The target was dynactin subunit 5 from Strongyloidea, possibly a single domain of it.

Target sequence: MFQNIVQKDVVIRGDLAAIRSGRFCIIRKGTIIRPSSKKFSKGVTLFPVHIGDHVMIEEDCVISAAQICSFVHIGAGSVIGGSAVLKECCRVLPGSVVAADSVFPPYSTIAGNPARIIGQEPECTEDLMTEATKQYYDNFQPSNVPKASFA

Starting binder sequence: GSAKFTQKLTKNKSMSVKVDEYGYELKFSAKDDDDAIDLKVESKNKKTVTIKLKHGDKEVEKKVNKKGKNGKIDPKKALKEFKKALKAFAKVLN

This is the structural model for those sequences.
Amino acid sequence: MFQNIVQKDVVIRGDLAAIRSGRFCIIRKGTIIRPSSKKFSKGVTLFPVHIGDHVMIEEDCVISAAQICSFVHIGAGSVIGGSAVLKECCRVLPGSVVAADSVFPPYSTIAGNPARIIGQEPECTEDLMTEATKQYYDNFQPSNVPKASFA
Amino acid sequence: GSAKFTQKLTKNKSMSVKVDEYGYELKFSAKDDDDAIDLKVESKNKKTVTIKLKHGDKEVEKKVNKKGKNGKIDPKKALKEFKKALKAFAKVLN
């Protein structure tokens, strides 16, 4: 069973093995998932991007991470540099630029350009992210079903 | 080079794929900002990538052969497999 939401203008780049995601991942419009690459004597290799369960990636992000663990929330307009690692329950605030090869421990609140730990997410983050992503998925409607307007 | 294919999935939704020797790009396009699809791309082994699409009660699962000898992809072969997958998605959604 797969339970992910991918909105319009999302671009996913990879090789035939490069991108994995868990369940209940929400990838909002305009986000680009682009594995980092390295040039070797025989050509260019794309490195895998692994995304866990219950991840929310807001609008217009650029994701080149090696790993985005479960229950991570990435705010709009953020850039996650090549081979970066975001452990469980991290939150990246909007407009942040996470440097390549950065590793952030679980429950980090991350912001800035270059991004730094500015705080710690609460212990209930797993439950909050689980509920938020599940509600988002459960409220998803096929395009042929009327949907209530909201301003 | 690279090769590109765009498949109309429904009246309001399309997906495109672009393939070269080193990888692929999948892009989802829709007319309405609220439109979305349930898409999962998985690799459980080094030989295939599984593409799963779900929209409403309809779902499709297709495999694309990696063909990654010497770190290179045959773009024409890989595109052909992606085309088959996307066309199957379109048939299920229509």
């Amino acid at each position: 069973m797969f339970q992910n939401i991918v909105q319009k203008d999302v671009v996913i780049r990879g090789d035939l093995a490069a991108i994995r995601s868990g369940r209940f991942c929400i990838i909002r419009k305009g986000t680009i998932i682009r594995p980092s690459s390295k040039k070797f004597s025989k050509g260019v290799t794309l490195f895998p991007v692994h995304i866990g369960d219950h991840v929310m990636i807001e609008e217009d992000c650029v994701i080149s991470a090696a790993q985005i663990c479960s229950f991570v929330h990435i705010g709009a307009g953020s850039v996650i540099g090549g081979s970066a690692v975001l452990k469980e329950c991290c939150r990246v605030l909007p407009g942040s630029v996470v440097a390549a090869d950065s590793v952030f421990p679980p429950y980090s609140t991350i912001a800035g350009n270059p991004a730094r730990i500015i705080g710690q997410e609460p212990e209930c983050t797993e439950d909050l992210m689980t509920e938020a992503t599940k509600q988002y998925y459960d409220n998803f409607q096929p395009s042929n079903v009327p949907k209530a307007s909201f301003a | 080079g690279s090769a590109k294919f765009t498949q109309k999935l429904t009246k309001n939704k399309s997906m495109s794929v672009k393939v070269d020797e080193y990888g692929y790009e999948l892009k989802f396009s829709a007319k309405d900002d609220d439109d979305a699809i349930d898409l999962k791309v998985e690799s459980k082994n080094k030989k295939t990538v599984t593409i799963k699409l779900k929209h409403g009660d309809k779902e499709v699962e297709k495999k694309v052969n990696k063909k990654g000898k010497n770190g290179k992809i045959d773009p024409k072969k890989a595109l052909k497999e992606f085309k088959k997958a996307l066309k199957a998605f379109a048939k299920v959604l229509n």

All structures and changes in binding described here were predicted by computation, not measured.

The first step was F28V. In strand 3 of the binder, Phe28 lay against target Gln7 and Lys8 and formed backbone hydrogen bonds with Asp9 and Val10. The calculation strongly disfavored the replacement, so the starting design remained the reference, the best design so far. The variant could not be placed reliably on the target. Valine suits a strand, but it may have been too small to support this pairing as the aromatic ring did.

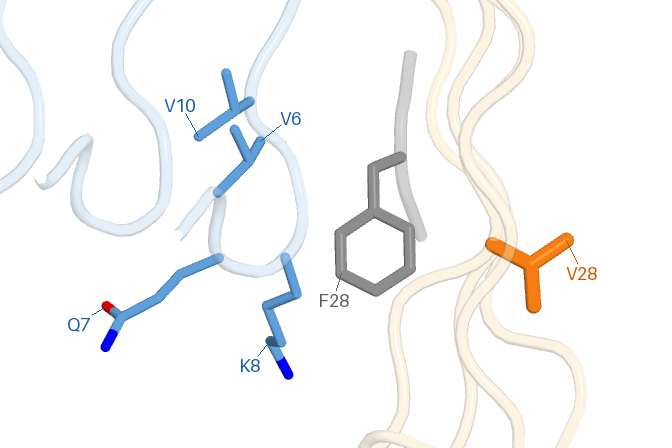
F28V overlaid on the reference pose near target Val6, Gln7, Lys8 and Val10, with the old side chain gray, the new one orange and target residues blue. Throughout, dashed lines are the polar contacts of just the one model drawn; some don't hold up in repeat predictions, and the text doesn't count them.

Y22D/D34N/K40Q/K44D came next. Binder Tyr22 had rested on target Gly43 and Val44, and Lys40 on target Phe2, while Lys44 grazed target Arg20 and Asp34 had no stable partner. The combination was expected to reduce affinity and was dropped. It gave no dependable pose, and the effects of the individual replacements could not be separated.

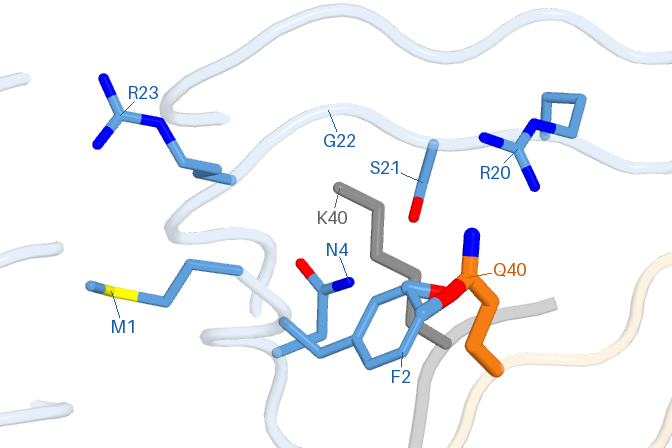
K40Q with target Phe2, Asn4 and Arg20 through Arg23.

G68I changed a binder loop glycine that made no lasting contact with the target. The calculation disfavored it, and the binding mode became uncertain. Contacts did not explain this, although the loop may have needed a backbone shape that glycine adopts more easily than isoleucine.

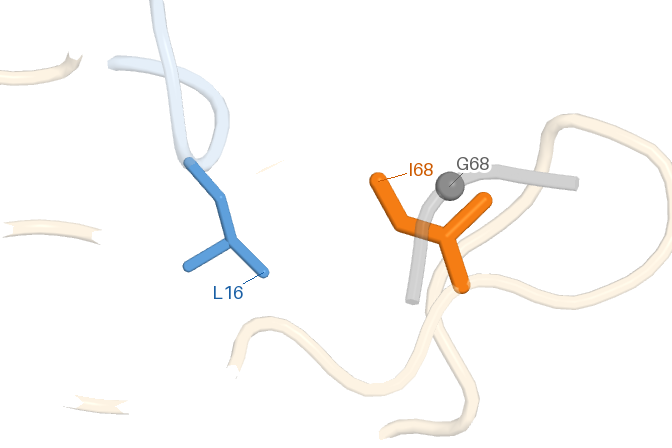
G68I overlaid on the reference pose near target Leu16.

In strand 4, I37T replaced a binder residue whose backbone paired with target Val6. Affinity was expected to fall, and no reliable complex emerged. Threonine can form the same backbone bond, so the cost probably came from exchanging a hydrophobic side chain for a smaller, more polar one.

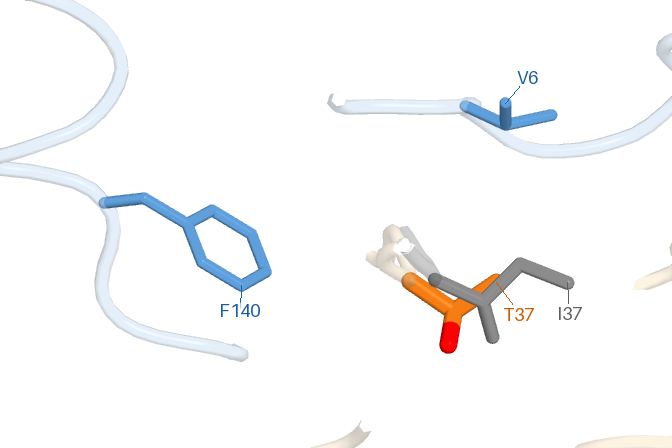
I37T with target Val6 and Phe140.

The next step combined T10S/D35E/S43A/K54G. Binder Thr10 had no steady partner, and Asp35 brushed target Gln7, Lys8 and Ser143. The binder's Ser43 backbone bonded to target Arg20, and its Lys54 lay against target Phe2. This set was disfavored and left the reference unchanged. Removing the lysine from Phe2 may have contributed, but there was no trustworthy pose to confirm it.

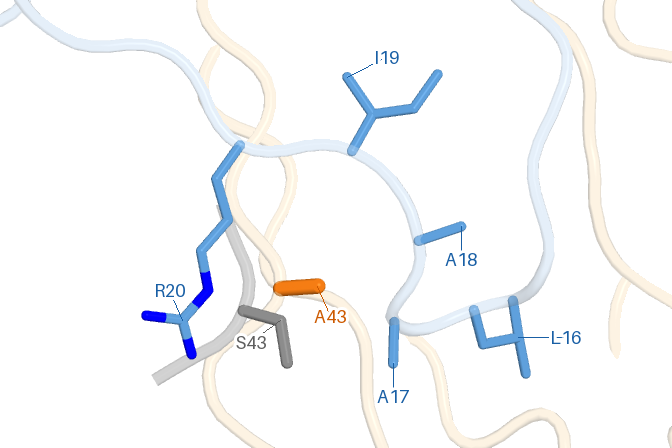
S43A overlaid on the reference pose near target Leu16 through Arg20.

F28Q/I37M/D38H/K54H altered the binder residues that met target Gln7 through Val10 (Phe28), Val6 (Ile37) and Phe2 (Lys54). It also replaced binder Asp38, which sat against target Phe2, Gln3 and Asn4 and hydrogen bonded to Tyr137 and the Asn4 backbone. The changes were expected to reduce affinity greatly, and the variant had no well-defined placement. The result was consistent with a need for Phe28, though any of the replacements could have contributed.

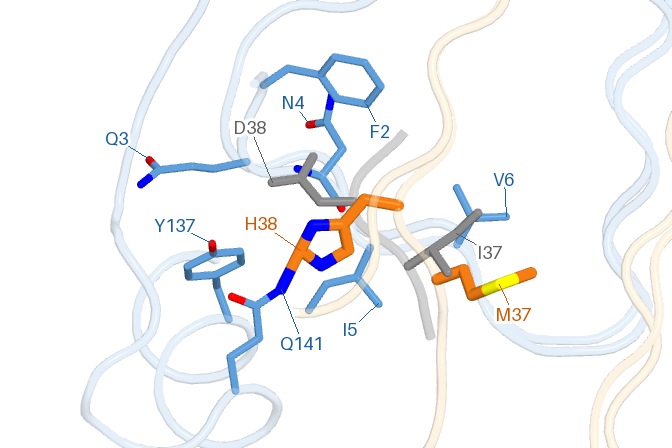
D38H and I37M with target Phe2 through Val6, Tyr137 and Gln141.

In A36G/V41I/K44D/L93F, binder Ala36 had rested on target Gln7 and Phe140. Binder Val41 had only skimmed target Ile19, Arg20 and Ser21, and Lys44 target Arg20, while Leu93 in the binder's helix had no steady contact. The calculation favored this variant, which became the reference. Ile41 now packed against target Ile12, Gly36 kept only glancing contacts, and binder Asp35 gained a backbone hydrogen bond with target Lys8. Binder Asp44 and Phe93 added no contacts. Isoleucine may have reached a hydrophobic patch while glycine let the neighboring loop settle, but neither was tested alone.

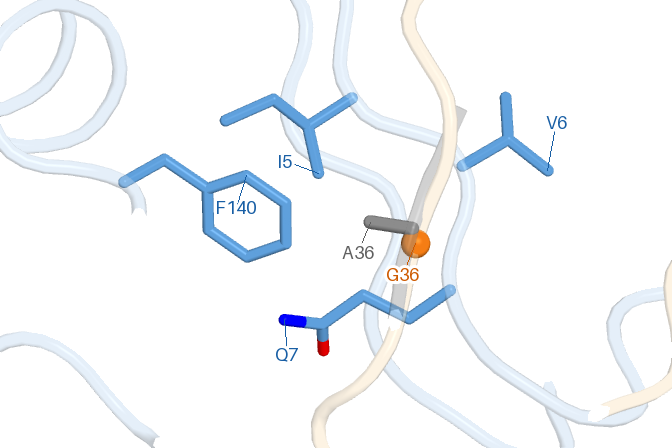
A36G with target Ile5, Val6, Gln7 and Phe140.

L26Y/G36W/L53F/K54Y was built on that reference. Binder Leu26 paired with the backbone of target Ile12, and Gly36 lightly touched target Val6, Gln7, Phe140 and Pro142. Target Phe2 was grazed by binder Leu53 and contacted more fully by Lys54. A large reduction in affinity was expected. Tyr26 and Tyr54 kept their predecessors' contacts, Phe53 had none, and Trp36 lay on target Ile5, Phe140 and Gln141. However, the pose shifted: binder Ala30 and Asp35 lost their bonds to target Lys8, and binder Asp33 left target Lys29. The added bulk probably displaced the binder.

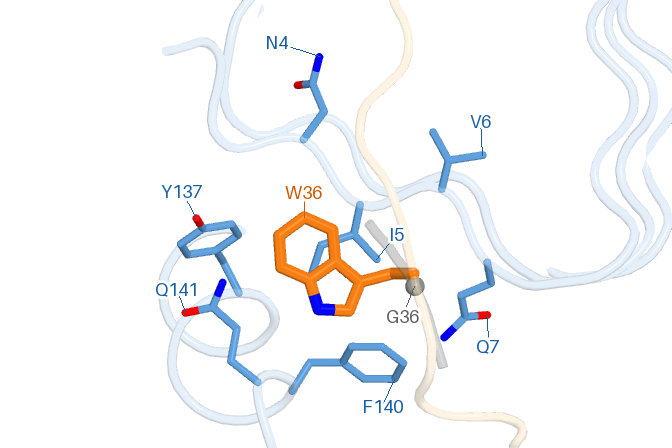
G36W with target Asn4 through Gln7, Tyr137, Phe140 and Gln141.

L26R changed only the strand 3 residue paired with target Ile12. It was strongly disfavored, and no convincing pose was found. A long, charged side chain may have been hard to accommodate where leucine had sat beside the hydrophobic Ile12.

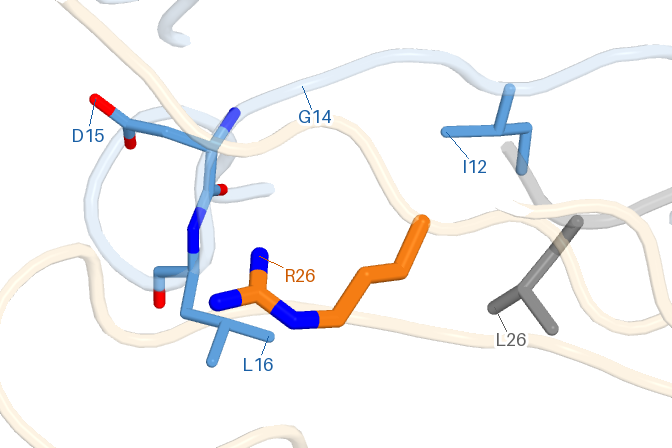
L26R overlaid on the reference pose near target Ile12, Gly14, Asp15 and Leu16.

Y22D/G36V/D38H/I73M followed. Binder Tyr22 now grazed target Asp15 and Leu46, and Gly36 skimmed the patch around target Phe140. Binder Asp38 bonded to target Asn4 and Tyr137, and Ile73 leaned on target Leu16. The calculation disfavored the set. Val36 packed against target Ile5, Gln7 and Phe140, and binder Asp33 gained a salt bridge to target Lys29. But His38 lacked the aspartate's hydrogen bonds, Met73 hardly reached Leu16, and binder Ala30 and Asp35 again lost their bonds to target Lys8. The gains apparently did not repay these losses.

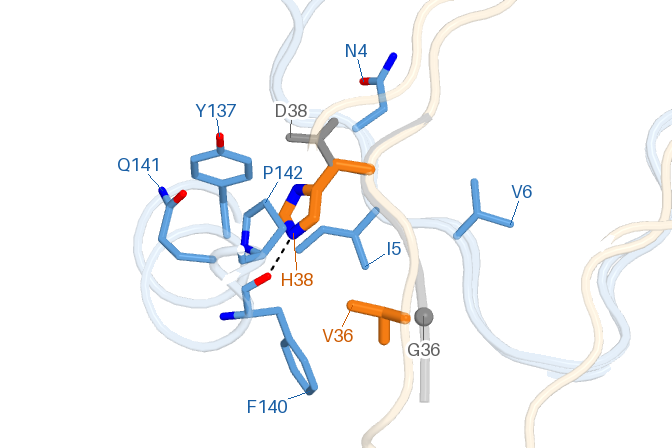
D38H and G36V with target Asn4, Ile5, Val6, Tyr137 and Phe140.

K40Q was then tried alone, at a strand 4 lysine that lay against target Phe2 and Gly22. It was expected to enhance affinity greatly and was carried forward into the reference. Gln40 stayed on Phe2 and hydrogen bonded to the backbone of target Ser21 and Gly22. Elsewhere, binder Ile41 reached target Ile19, binder Lys66 bonded to the target Leu16 backbone, and binder Asp33 formed a salt bridge with target Lys29. A neutral amide can both donate and accept hydrogen bonds, which likely suited this stretch of backbone. In the second step, the accompanying replacements or the earlier background had presumably masked the benefit.

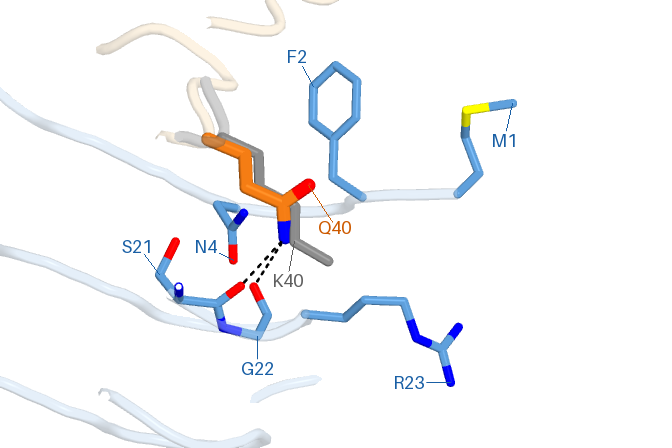
K40Q with target Phe2, Asn4, Ser21, Gly22 and Arg23.

Y22N/Q40S/I41V/S43A changed binder Tyr22, in light contact with target Arg13 through Asp15, along with much of strand 4's end. There Gln40 bonded to target Ser21 and Gly22, Ile41 held target Ile12, Ile19 and Ser21, and Ser43 paired with target Ile19. The variant was strongly disfavored. Asn22 grazed target Asp15, and Ala43 kept its backbone pairing. Ser40 bonded to target Asn4 instead of its earlier partners, and Val41 scarcely reached the target isoleucines. The shorter side chains at 40 and 41 were plausible causes.

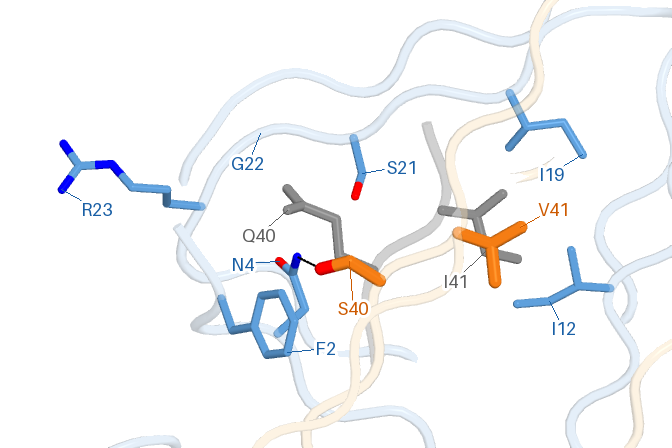
Q40S and I41V with target Phe2, Asn4, Ile12, Ile19, Ser21 and Gly22.

The next step was D38A/K54Q/G56D/K66R. Binder Asp38 had bonded to target Asn4 and Tyr137, and Lys54 had lain on target Phe2. Binder Gly56 had brushed target Val145, and Lys66 had bonded to the backbone of target Asp15 and Leu16. Expected affinity dropped sharply. Ala38 kept only faint contacts, Asp56 had none, Gln54 stayed on Phe2, and Arg66 kept the bond to Asp15 but not to Leu16. Losing the Asp38 hydrogen bonds was a likely contributor, as with D38H, although it was not isolated.

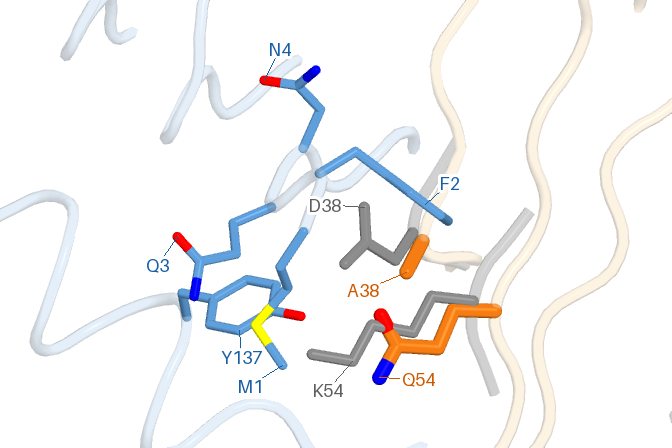
D38A and K54Q with target Met1 through Asn4 and Tyr137.

In K13M/D34N/G36A/K54G, binder Lys13 had bonded to the backbone of target Ser143, and the Asp34 backbone to target Gln7. Binder Gly36 had sat loosely by target Gln7 and Phe140, and Lys54 against target Phe2. The calculation heavily disfavored the combination. Ala36 packed against Gln7 and Phe140, but Met13 lost contact, Asn34 only skimmed target Phe140 through Ser143, and Gly54 merely grazed target Met1. The bonds from binder Asp35 to target Lys8 and binder Asp38 to target Tyr137 also disappeared, so the cost may have been spread over several sites.

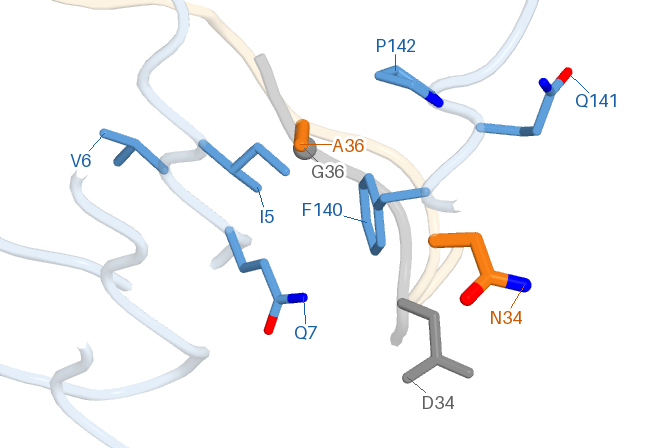
G36A and D34N with target Ile5 through Gln7 and Phe140 through Pro142.

D35E lengthened a binder loop residue that paired with the backbone of target Lys8 and bonded to both the backbone and side chain of target Ser143. The replacement was expected to reduce affinity substantially. Glu35 kept the Lys8 pairing but lost Ser143, while binder Asp34 lost target Gln7 and binder Ile41 lost target Ile19. With the charge unchanged, the shorter reach of aspartate appeared to be what mattered.

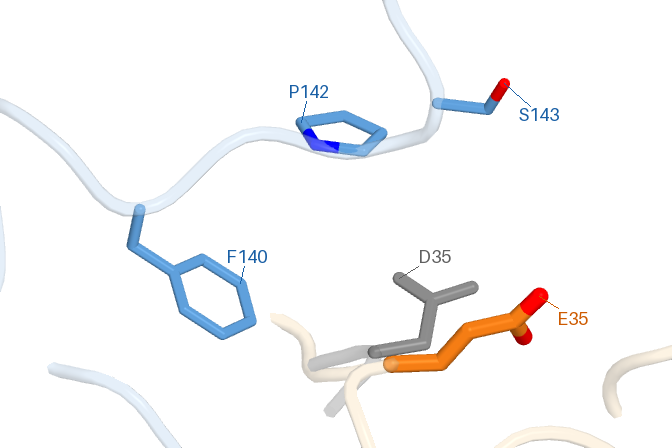
D35E with target Phe140, Pro142 and Ser143.

K47N replaced a binder loop lysine with no persistent target contact. The calculation disfavored it. Asn47 made no contact either, while binder Ser43 gained bonds to the backbone of target Ala17 and Ile19, and binder Ile41 lost its packing on Ile19. These indirect changes gave no clear explanation.

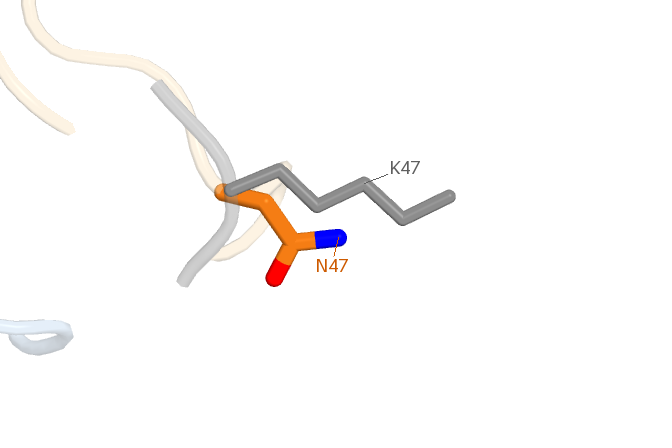
K47N, with no target residue close enough to be drawn.

Y22D was tested by itself, at the binder loop tyrosine that lightly touched target Arg13, Gly14 and Asp15. A steep reduction in affinity was expected. Asp22 still grazed Arg13 and Asp15, but binder Asp35 lost its bond to the target Ser143 backbone, and binder Ile41 slipped off target Ile19. Loss of the ring, perhaps aggravated by a negative charge near Asp15, may have been responsible, and could also have burdened the earlier sets that replaced Tyr22.

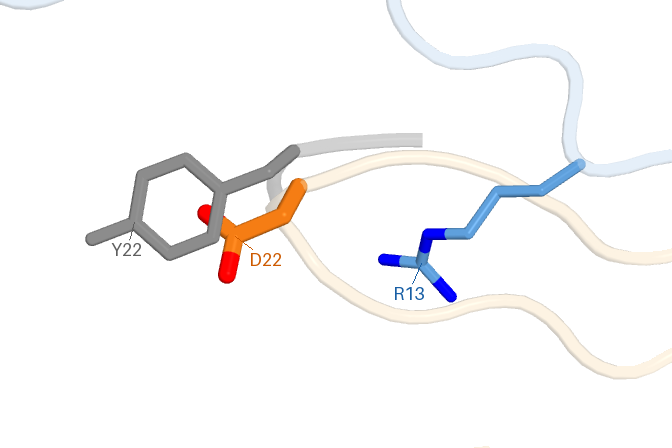
Y22D with target Arg13.

Y24S/D32Q/L39W/L53V altered binder Tyr24, which paired with target Gly14 and lay on Asp15, and binder Leu39, which bonded through its backbone to target Asn4 and packed against Val6. Binder Asp32 and Leu53 had only brushed target Lys8 and Phe2, respectively. The set was strongly disfavored and yielded no reliable pose. Lost packing at 24 or crowding at 39 could have been the cause.

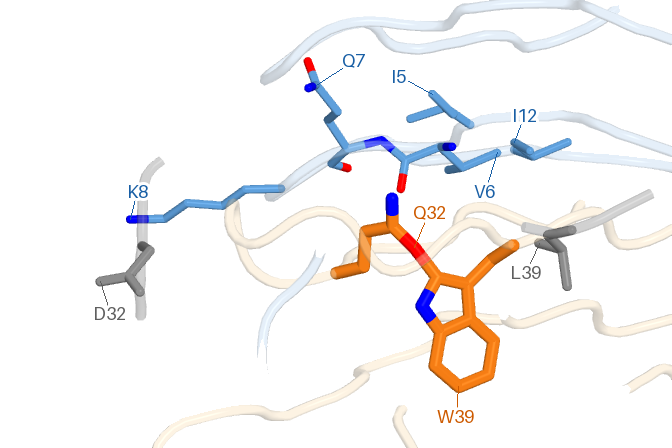
L39W and D32Q overlaid on the reference pose near target Ile5 through Lys8 and Ile12.

The best design overall carried A36G/K40Q/V41I/K44D/L93F. It was expected to have much higher affinity than the starting design, and its interface was predicted with confidence.

Final binder sequence: GSAKFTQKLTKNKSMSVKVDEYGYELKFSAKDDDDGIDLQIESDNKKTVTIKLKHGDKEVEKKVNKKGKNGKIDPKKALKEFKKALKAFAKVFN

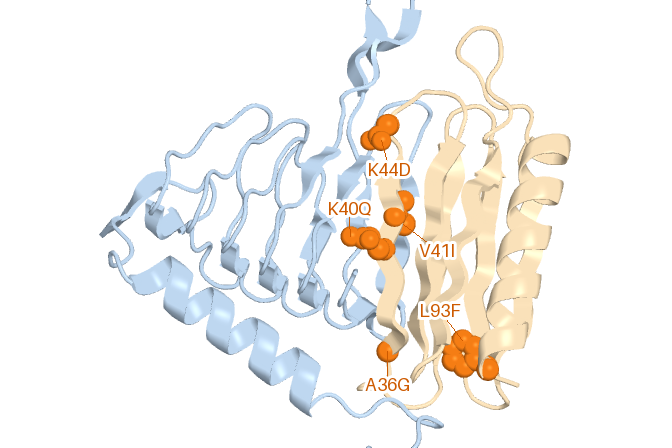
The final complex, with the target pale blue, the binder pale orange and side chains that differ from the start shown as orange spheres.

Taken together, the predictions favored a binder that paired its strands with the target's backbone. Binder Tyr24, Leu26 and Phe28 ran along target Asp9 through Gly14, binder Ile37 and Leu39 met target Val6 and Asn4, and binder Ile41 and Ser43 met target Ser21 and Ile19. Side chains still mattered at these backbone contacts: single replacements supported an aromatic ring at 28 and hydrophobic residues at 26 and 37.

The clearest preferences among the binder's polar residues were glutamine at 40, reaching the backbone of target Ser21 and Gly22, and the short aspartate at 35, bonding to target Ser143. Combined replacements gave weaker support for isoleucine at 41 against target Ile12 and Ile19, aspartate at 38 by target Asn4 and Tyr137, glycine at 36, and lysine at 54 against target Phe2. The calculation argued against a positive charge at 26, a negative one at 22, a longer acid at 35 and, less directly, bulk at 36. It also favored keeping binder Tyr22, Lys47 and Gly68, although these loop residues touched the target little or not at all.